# Side-chain edits in a minibinder against Maturase K

The surface that the binder covers on Maturase K from Rotaria consists of β-strands bordered by loops and a stretch of helix, and it mixes nonpolar, polar and charged side chains. The binder is a helical protein of 87 residues. All structures and changes in binding described here come from a computational model that evaluates predicted interfaces, and none is measured.

Target sequence, possibly a single domain of the protein: MESSRGSSSKAQSRHRRSIRLEEQNHDYRRNYLPFTISSSFYNIVHVHRFTTIDTISTLIKHFESCYRYSIDIESDRFTYELSLIQVLSIPQHLPSFIVLFEINHLPPSDSLLMGKIKLLFSLLFRLGNIIFSWGPMSEELKSAVEMNLFTWPVPCIIIRYAR

Starting binder sequence: SRKMRRRLKALIKGIKKAIKKAKKRIKEVDEDSDDDKKRKEELKVYLEQLKQLLERVKEALKTGKVTKTEAALYMNLFLHLDLKISE

This is the structural model for those sequences.
Amino acid sequence: MESSRGSSSKAQSRHRRSIRLEEQNHDYRRNYLPFTISSSFYNIVHVHRFTTIDTISTLIKHFESCYRYSIDIESDRFTYELSLIQVLSIPQHLPSFIVLFEINHLPPSDSLLMGKIKLLFSLLFRLGNIIFSWGPMSEELKSAVEMNLFTWPVPCIIIRYAR
Amino acid sequence: SRKMRRRLKALIKGIKKAIKKAKKRIKEVDEDSDDDKKRKEELKVYLEQLKQLLERVKEALKTGKVTKTEAALYMNLFLHLDLKISE
Repeated sequence: MESSRGSSSKAQSRHRRSIRLEEQNHDYRRNYLPFTISSSFYNIVHVHRFTTIDTISTLIKHFESCYRYSIDIESDRFTYELSLIQVLSIPQHLPSFIVLFEINHLPPSDSLLMGKIKLLFSLLFRLGNIIFSWGPMSEELKSAVEMNLFTWPVPCIIIRYAR
Repeated sequence: SRKMRRRLKALIKGIKKAIKKAKKRIKEVDEDSDDDKKRKEELKVYLEQLKQLLERVKEALKTGKVTKTEAALYMNLFLHLDLKISE
């Protein structure tokens, strides 16, 4: 963001009578609007073995009041194993959370943290929720079911967005 | 990638439809009450945000420079705005 505050301030104070002032106003809107949207819309949270209980508790509270999500899955290009589950909440009121479950770095299966992670998945897939997905979730999530993160089929409604 | 290009194209179509919906809803809102005026202003903000999102997604399609996370963010922002317009 090159000096958008300083690049046009003097020209604007001169009553905005020139074509350059009009061009600066267009540049000003472009430079600030994308930044405002980004900063106001989301929190990014990584979930793995080092995620704190406080962080997970914040996510649990958010999922308890949120009923729509989108999910995308990423697999390792070489092994084809599930590596990331990306969950984006669609709450009634911003901000949303972008939750990145790092499947290869989850805590031990008998840990308190893993129990809370499993609770997050149960809230995500609960009856009444609507999940938007880009791909066929039953196949893409098979490894997560085998790891006992949740059971399949899930009670929520899944809508595949792009065919 | 080819998959990403298809996702961005579908998103552009969705955003364009949401823009048309927002413009229609703005025309339909009466200005007889404070609630109507507030709703109309909210819809105008959502419309502007959709226009900015459309430009950002078009640029991503043109350059091919977009991460999977960024594309998912664009999708999430679109779904949020579309929900808010539809109430």

Each variant is made from the running best and compared with it, beginning with the starting design.

## The binder's three helices

F78D, in helix 3, is expected to hurt binding. Neither the starting design nor this variant can be placed reliably on the target, so contacts cannot explain the result. Trading an aromatic ring for a small, charged group may remove useful nonpolar surface. The starting design remains the running best.

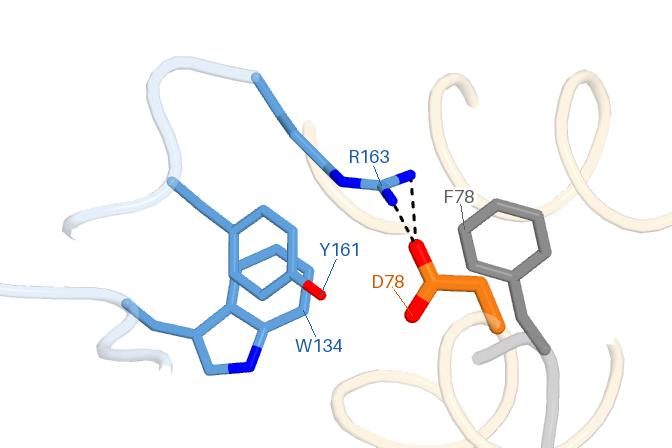
F78D near target Trp134, Tyr161 and Arg163, with the old side chain in gray, the new one in orange and target residues in blue. The close-ups each come from a single predicted structure, whose polar contacts are dashed; the text follows the consensus of the predictions, so the two can differ.

At the next position, the predicted effect of L79F is neutral. The side chain stays hydrophobic while becoming larger and aromatic, and the binder's placement remains uncertain. The edit is not kept.

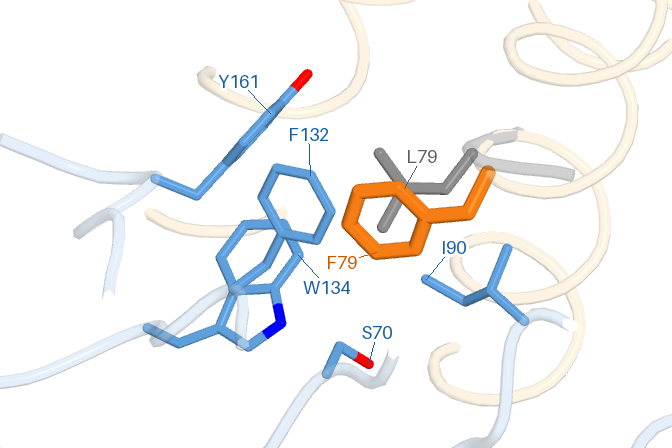
L79F with target Ser70, Ile90, Phe132, Trp134 and Tyr161.

F78Y is expected to make little difference, and it is also set aside. There is again no dependable model of the complex. Tyrosine retains the ring that aspartate lacks, so the two variants together suggest that binder position 78 prefers an aromatic side chain to a small, acidic one.

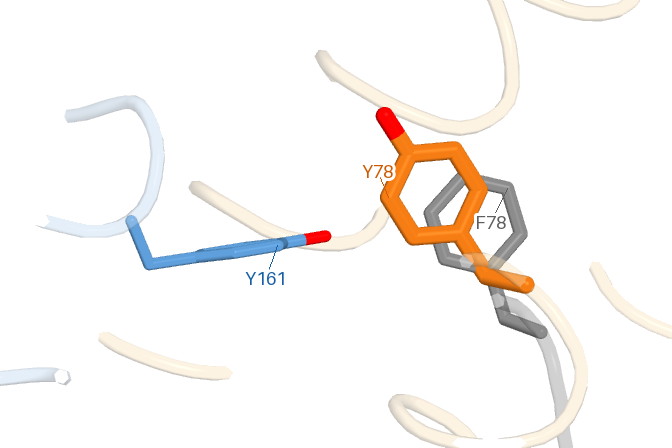
F78Y beside target Tyr161.

The helix 3 pair T69I/L83V is computed to be about as favorable as the running best. One edit replaces a hydroxyl-bearing side chain with a hydrophobic one, and the other shortens a side chain that is already hydrophobic. The binding geometry stays unresolved, and neither edit is carried forward.

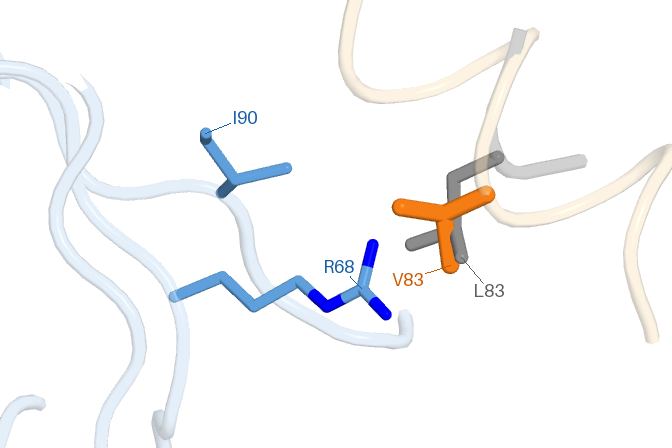
The L83V edit of the pair, with target Arg68 and Ile90.

For Q52W, in helix 2, the predicted effect is negative. A bulky indole may be harder to accommodate here than a flexible, polar glutamine, although no trustworthy contacts are available to support that reading. The binder keeps Gln52.

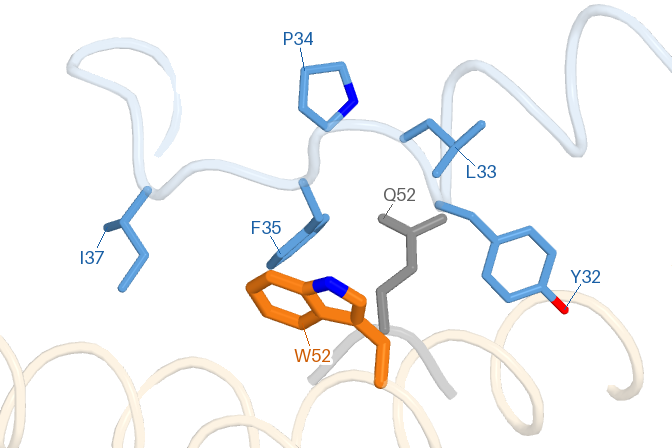
Q52W with target Tyr32, Leu33, Pro34, Phe35 and Ile37.

R6D, in helix 1, is expected neither to help nor to hurt. Where the original arginine lies relative to the target is uncertain, and the aspartate makes no persistent contact, which may be why reversing the charge matters little. The starting design is still the running best.

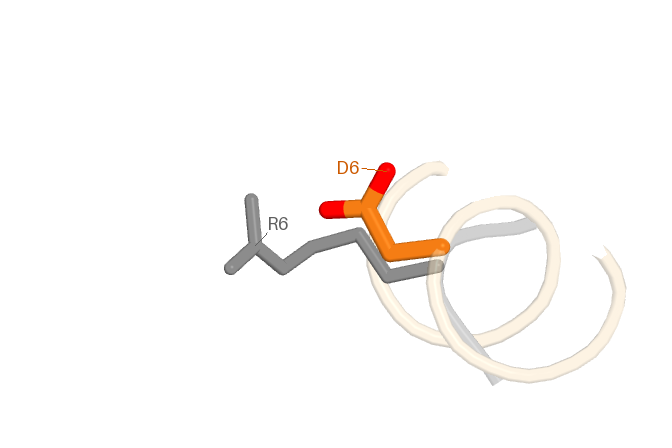
R6D, with the old binder superimposed on the new pose and no target residue near enough to draw.

## Helix 3 and the target loop around Pro91

H80W is computed to be strongly favorable. With histidine at this position the binder has no well-defined placement, whereas Trp80 rests against target Ile90 and Leu94 and forms a hydrogen bond with the backbone of target Pro91. Tryptophan plausibly suits this loop because it combines a broad nonpolar face for the aliphatic side chains with a ring NH that can donate to a backbone carbonyl. This variant becomes the running best.

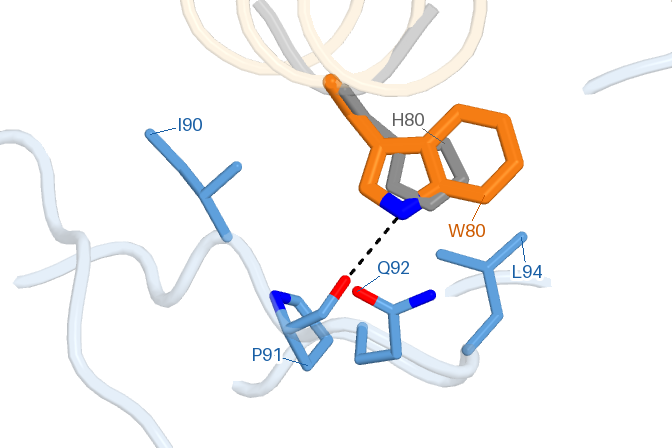
H80W with target Ile90, Pro91, Gln92 and Leu94.

One helical turn along, L83W is expected to help greatly. Binder Leu83 contacts only target Arg68, while Trp83 keeps that contact and also reaches Ile90, Pro91 and Gln92 in the loop. Binder Lys84 gains a hydrogen bond to target Gln92 as well. The larger ring appears to bridge the strand and the loop, extending the patch that Trp80 occupies. The edit joins H80W in the running best.

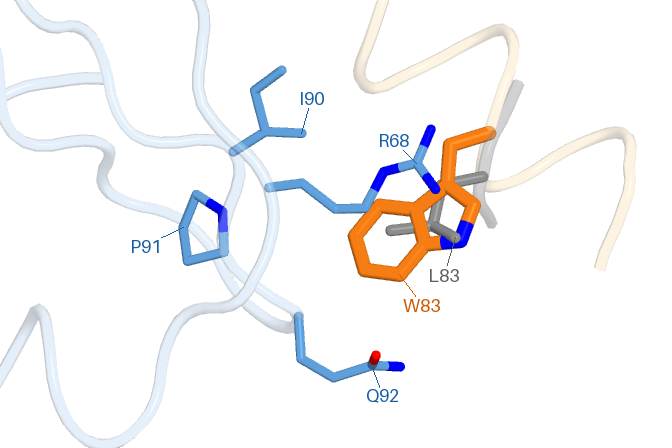
L83W with target Arg68, Ile90, Pro91 and Gln92.

## The target strands and nearby Trp134

A72L, earlier in helix 3, has essentially no predicted effect. Binder Ala72 touches target Leu88, and leucine adds target Ile71, Asp72 and Gln86, while binder Leu11 settles against target Tyr161. However, binder Arg7 loses its salt bridge to target Asp72, and binder Leu73 loses contact with target Ile98. The gains and losses may cancel, and alanine is retained.

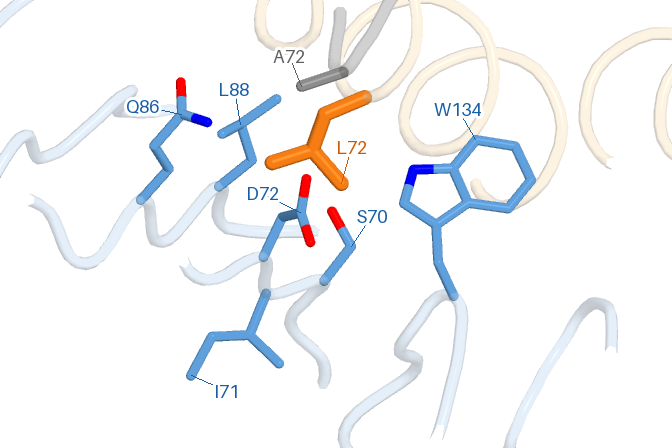
A72L with target Ser70, Ile71, Asp72, Gln86, Leu88 and Trp134.

The predicted effect of L11I/K68S is positive. In helix 1, binder Leu11 only grazes target Tyr161, whereas Ile11 lies against target Trp134. In helix 3, binder Ser68 preserves the lysine's contact with target Glu74 and adds hydrogen bonds to Glu74 and Gln86. The branched isoleucine may fit the aromatic surface better, and the short serine may place its hydroxyl well among the polar strand residues, but neither edit is tested alone. Both enter the running best.

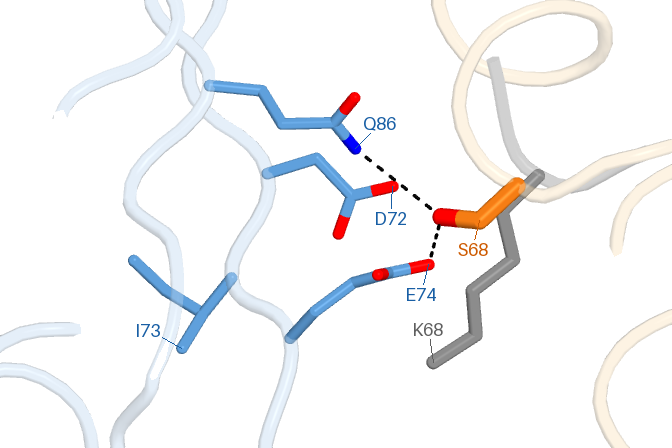
The K68S edit of the pair, with target Asp72, Ile73, Glu74 and Gln86.

## The loop-facing positions of helix 3

W80L is expected to hurt binding severely. Leucine still touches target Leu94 and picks up Ser96, but it gives up Ile90 and the hydrogen bond to the Pro91 backbone. The binder also moves, bringing its Tyr46, Ala72 and Leu77 against target Phe41, Asp72 and Tyr42, respectively. Binder Ser68 and Thr69 lose their hydrogen bonds to target Gln86, and Ala72 leaves target Leu88. The new contacts apparently fail to compensate, so Trp80 stays.

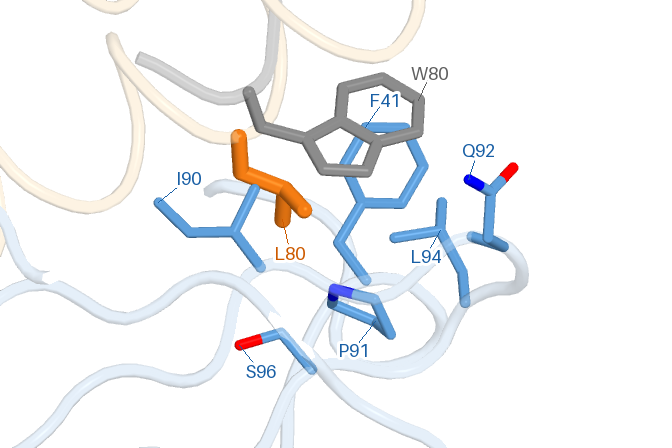
W80L with target Phe41, Ile90, Pro91, Gln92, Leu94 and Ser96.

W80V is computed to be highly unfavorable too. Of the tryptophan's partners on the target, valine retains only Ile90. Binder Gln49 gains contact with target Phe41, and binder Asn76 gains a hydrogen bond to the target Leu88 backbone while losing the one to Ser70. Binder Ser68 loses its bond to target Gln86, and binder Phe78 parts from target Tyr161. The edit is dropped. Taken with histidine and leucine, this result suggests that neither a small polar ring nor an aliphatic group can replace the indole.

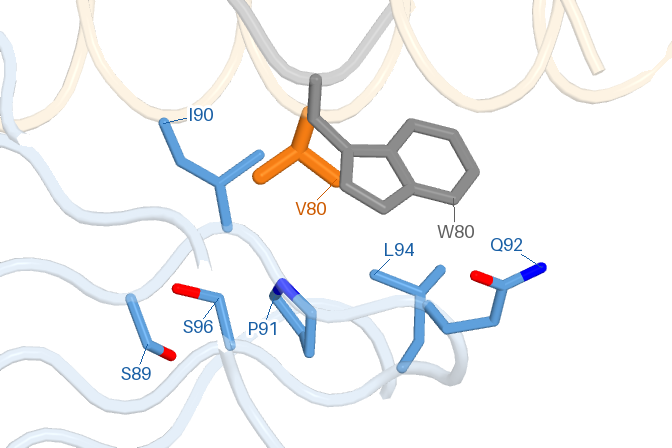
W80V with target Ser89, Ile90, Pro91, Gln92, Leu94 and Ser96.

For W83N, the predicted effect is large and negative. Asparagine contacts only target Arg68, as leucine does at this position, and the contacts with Ile90, Pro91 and Gln92 disappear. The binder changes position, and its Ser68 no longer nestles against target Glu74. Because a polar and a nonpolar side chain both fall well short of tryptophan, reach and ring area probably matter here. The running best keeps Trp83.

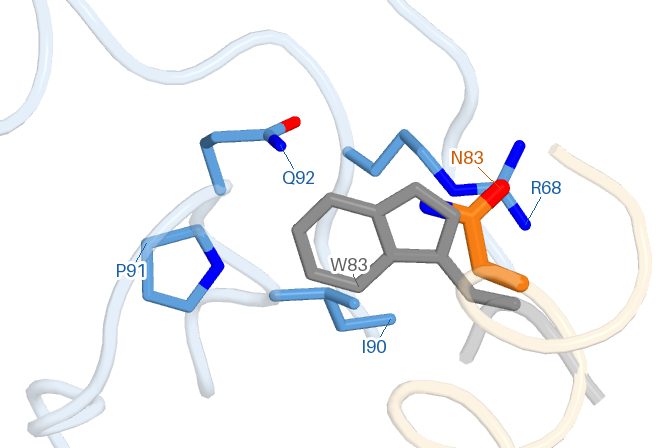
W83N with target Arg68, Ile90, Pro91 and Gln92.

## The middle of helix 3 and the helix 2 flank

N76M is computed to be roughly neutral. Binder Asn76 sits against target Leu88 and forms hydrogen bonds with Ser70 and the Ser89 backbone. Methionine loses those bonds but contacts target Leu88 and Ser96, while binder Ser68 loses its close packing with target Glu74. Added nonpolar contact may offset the lost polar interactions. The edit is not adopted.

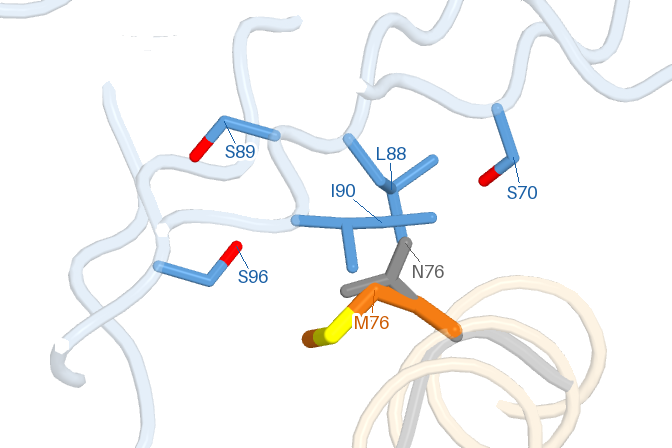
N76M with target Ser70, Leu88, Ser89, Ile90 and Ser96.

Q52S is expected to leave binding about unchanged. Binder Gln52 has no lasting contact with the target, and serine only brushes target Pro34 and Thr36. The position seems peripheral and tolerates a small polar residue, although tryptophan is computed to be unfavorable there in the starting design. The running best stands.

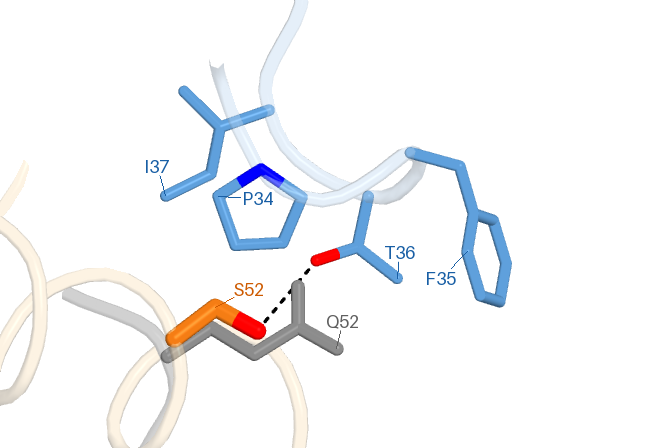
Q52S with target Pro34, Phe35, Thr36 and Ile37.

## The interface as a whole

The best design overall carries L11I/K68S/H80W/L83W. It is predicted to bind far better than the starting design, and its interface is modelled with confidence.

Final binder sequence: SRKMRRRLKAIIKGIKKAIKKAKKRIKEVDEDSDDDKKRKEELKVYLEQLKQLLERVKEALKTGKVTSTEAALYMNLFLWLDWKISE

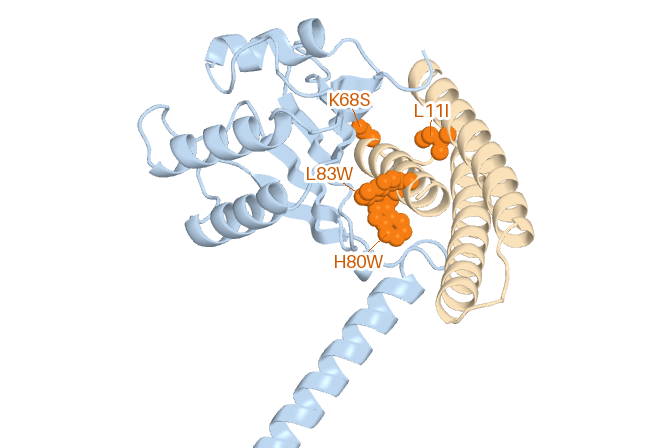
The final complex, with the target in pale blue, the binder in pale orange and the side chains that differ from the start as orange spheres.

The predictions favor a binder that lays helix 3 across the target's strands and presents tryptophans to the loop from Ile90 to Leu94. Binder Trp80 supplies nonpolar contact and a backbone hydrogen bond, while Trp83 spans from target Arg68 to the loop. These positions have the strongest evidence, and the neighboring binder Lys84 and Glu87 add hydrogen bonds to target Gln92.

Elsewhere, the modelled interface matches nonpolar groups with nonpolar groups. Binder Leu73 meets target Tyr42 and Ile98, Leu77 meets target Ile37 and Phe41, and Leu79 meets target Ile90 and Phe132. Binder Ala10, Ile11 and Met75 gather around target Trp134, and Met75 and Phe78 cover target Tyr161. The polar strand residues take polar partners, with binder Ser68 bonding to target Glu74 and Gln86, Thr69 to target Gln86, and Arg7 to target Asp72. Ile11 and Ser68 are supported only as a pair.

The predictions disfavor smaller side chains at binder positions 80 and 83 and, on less certain structural grounds, aspartate at 78 and tryptophan at 52. Larger hydrophobic residues at 72 or 76 bring no expected gain, probably because their new contacts come at the cost of existing ones.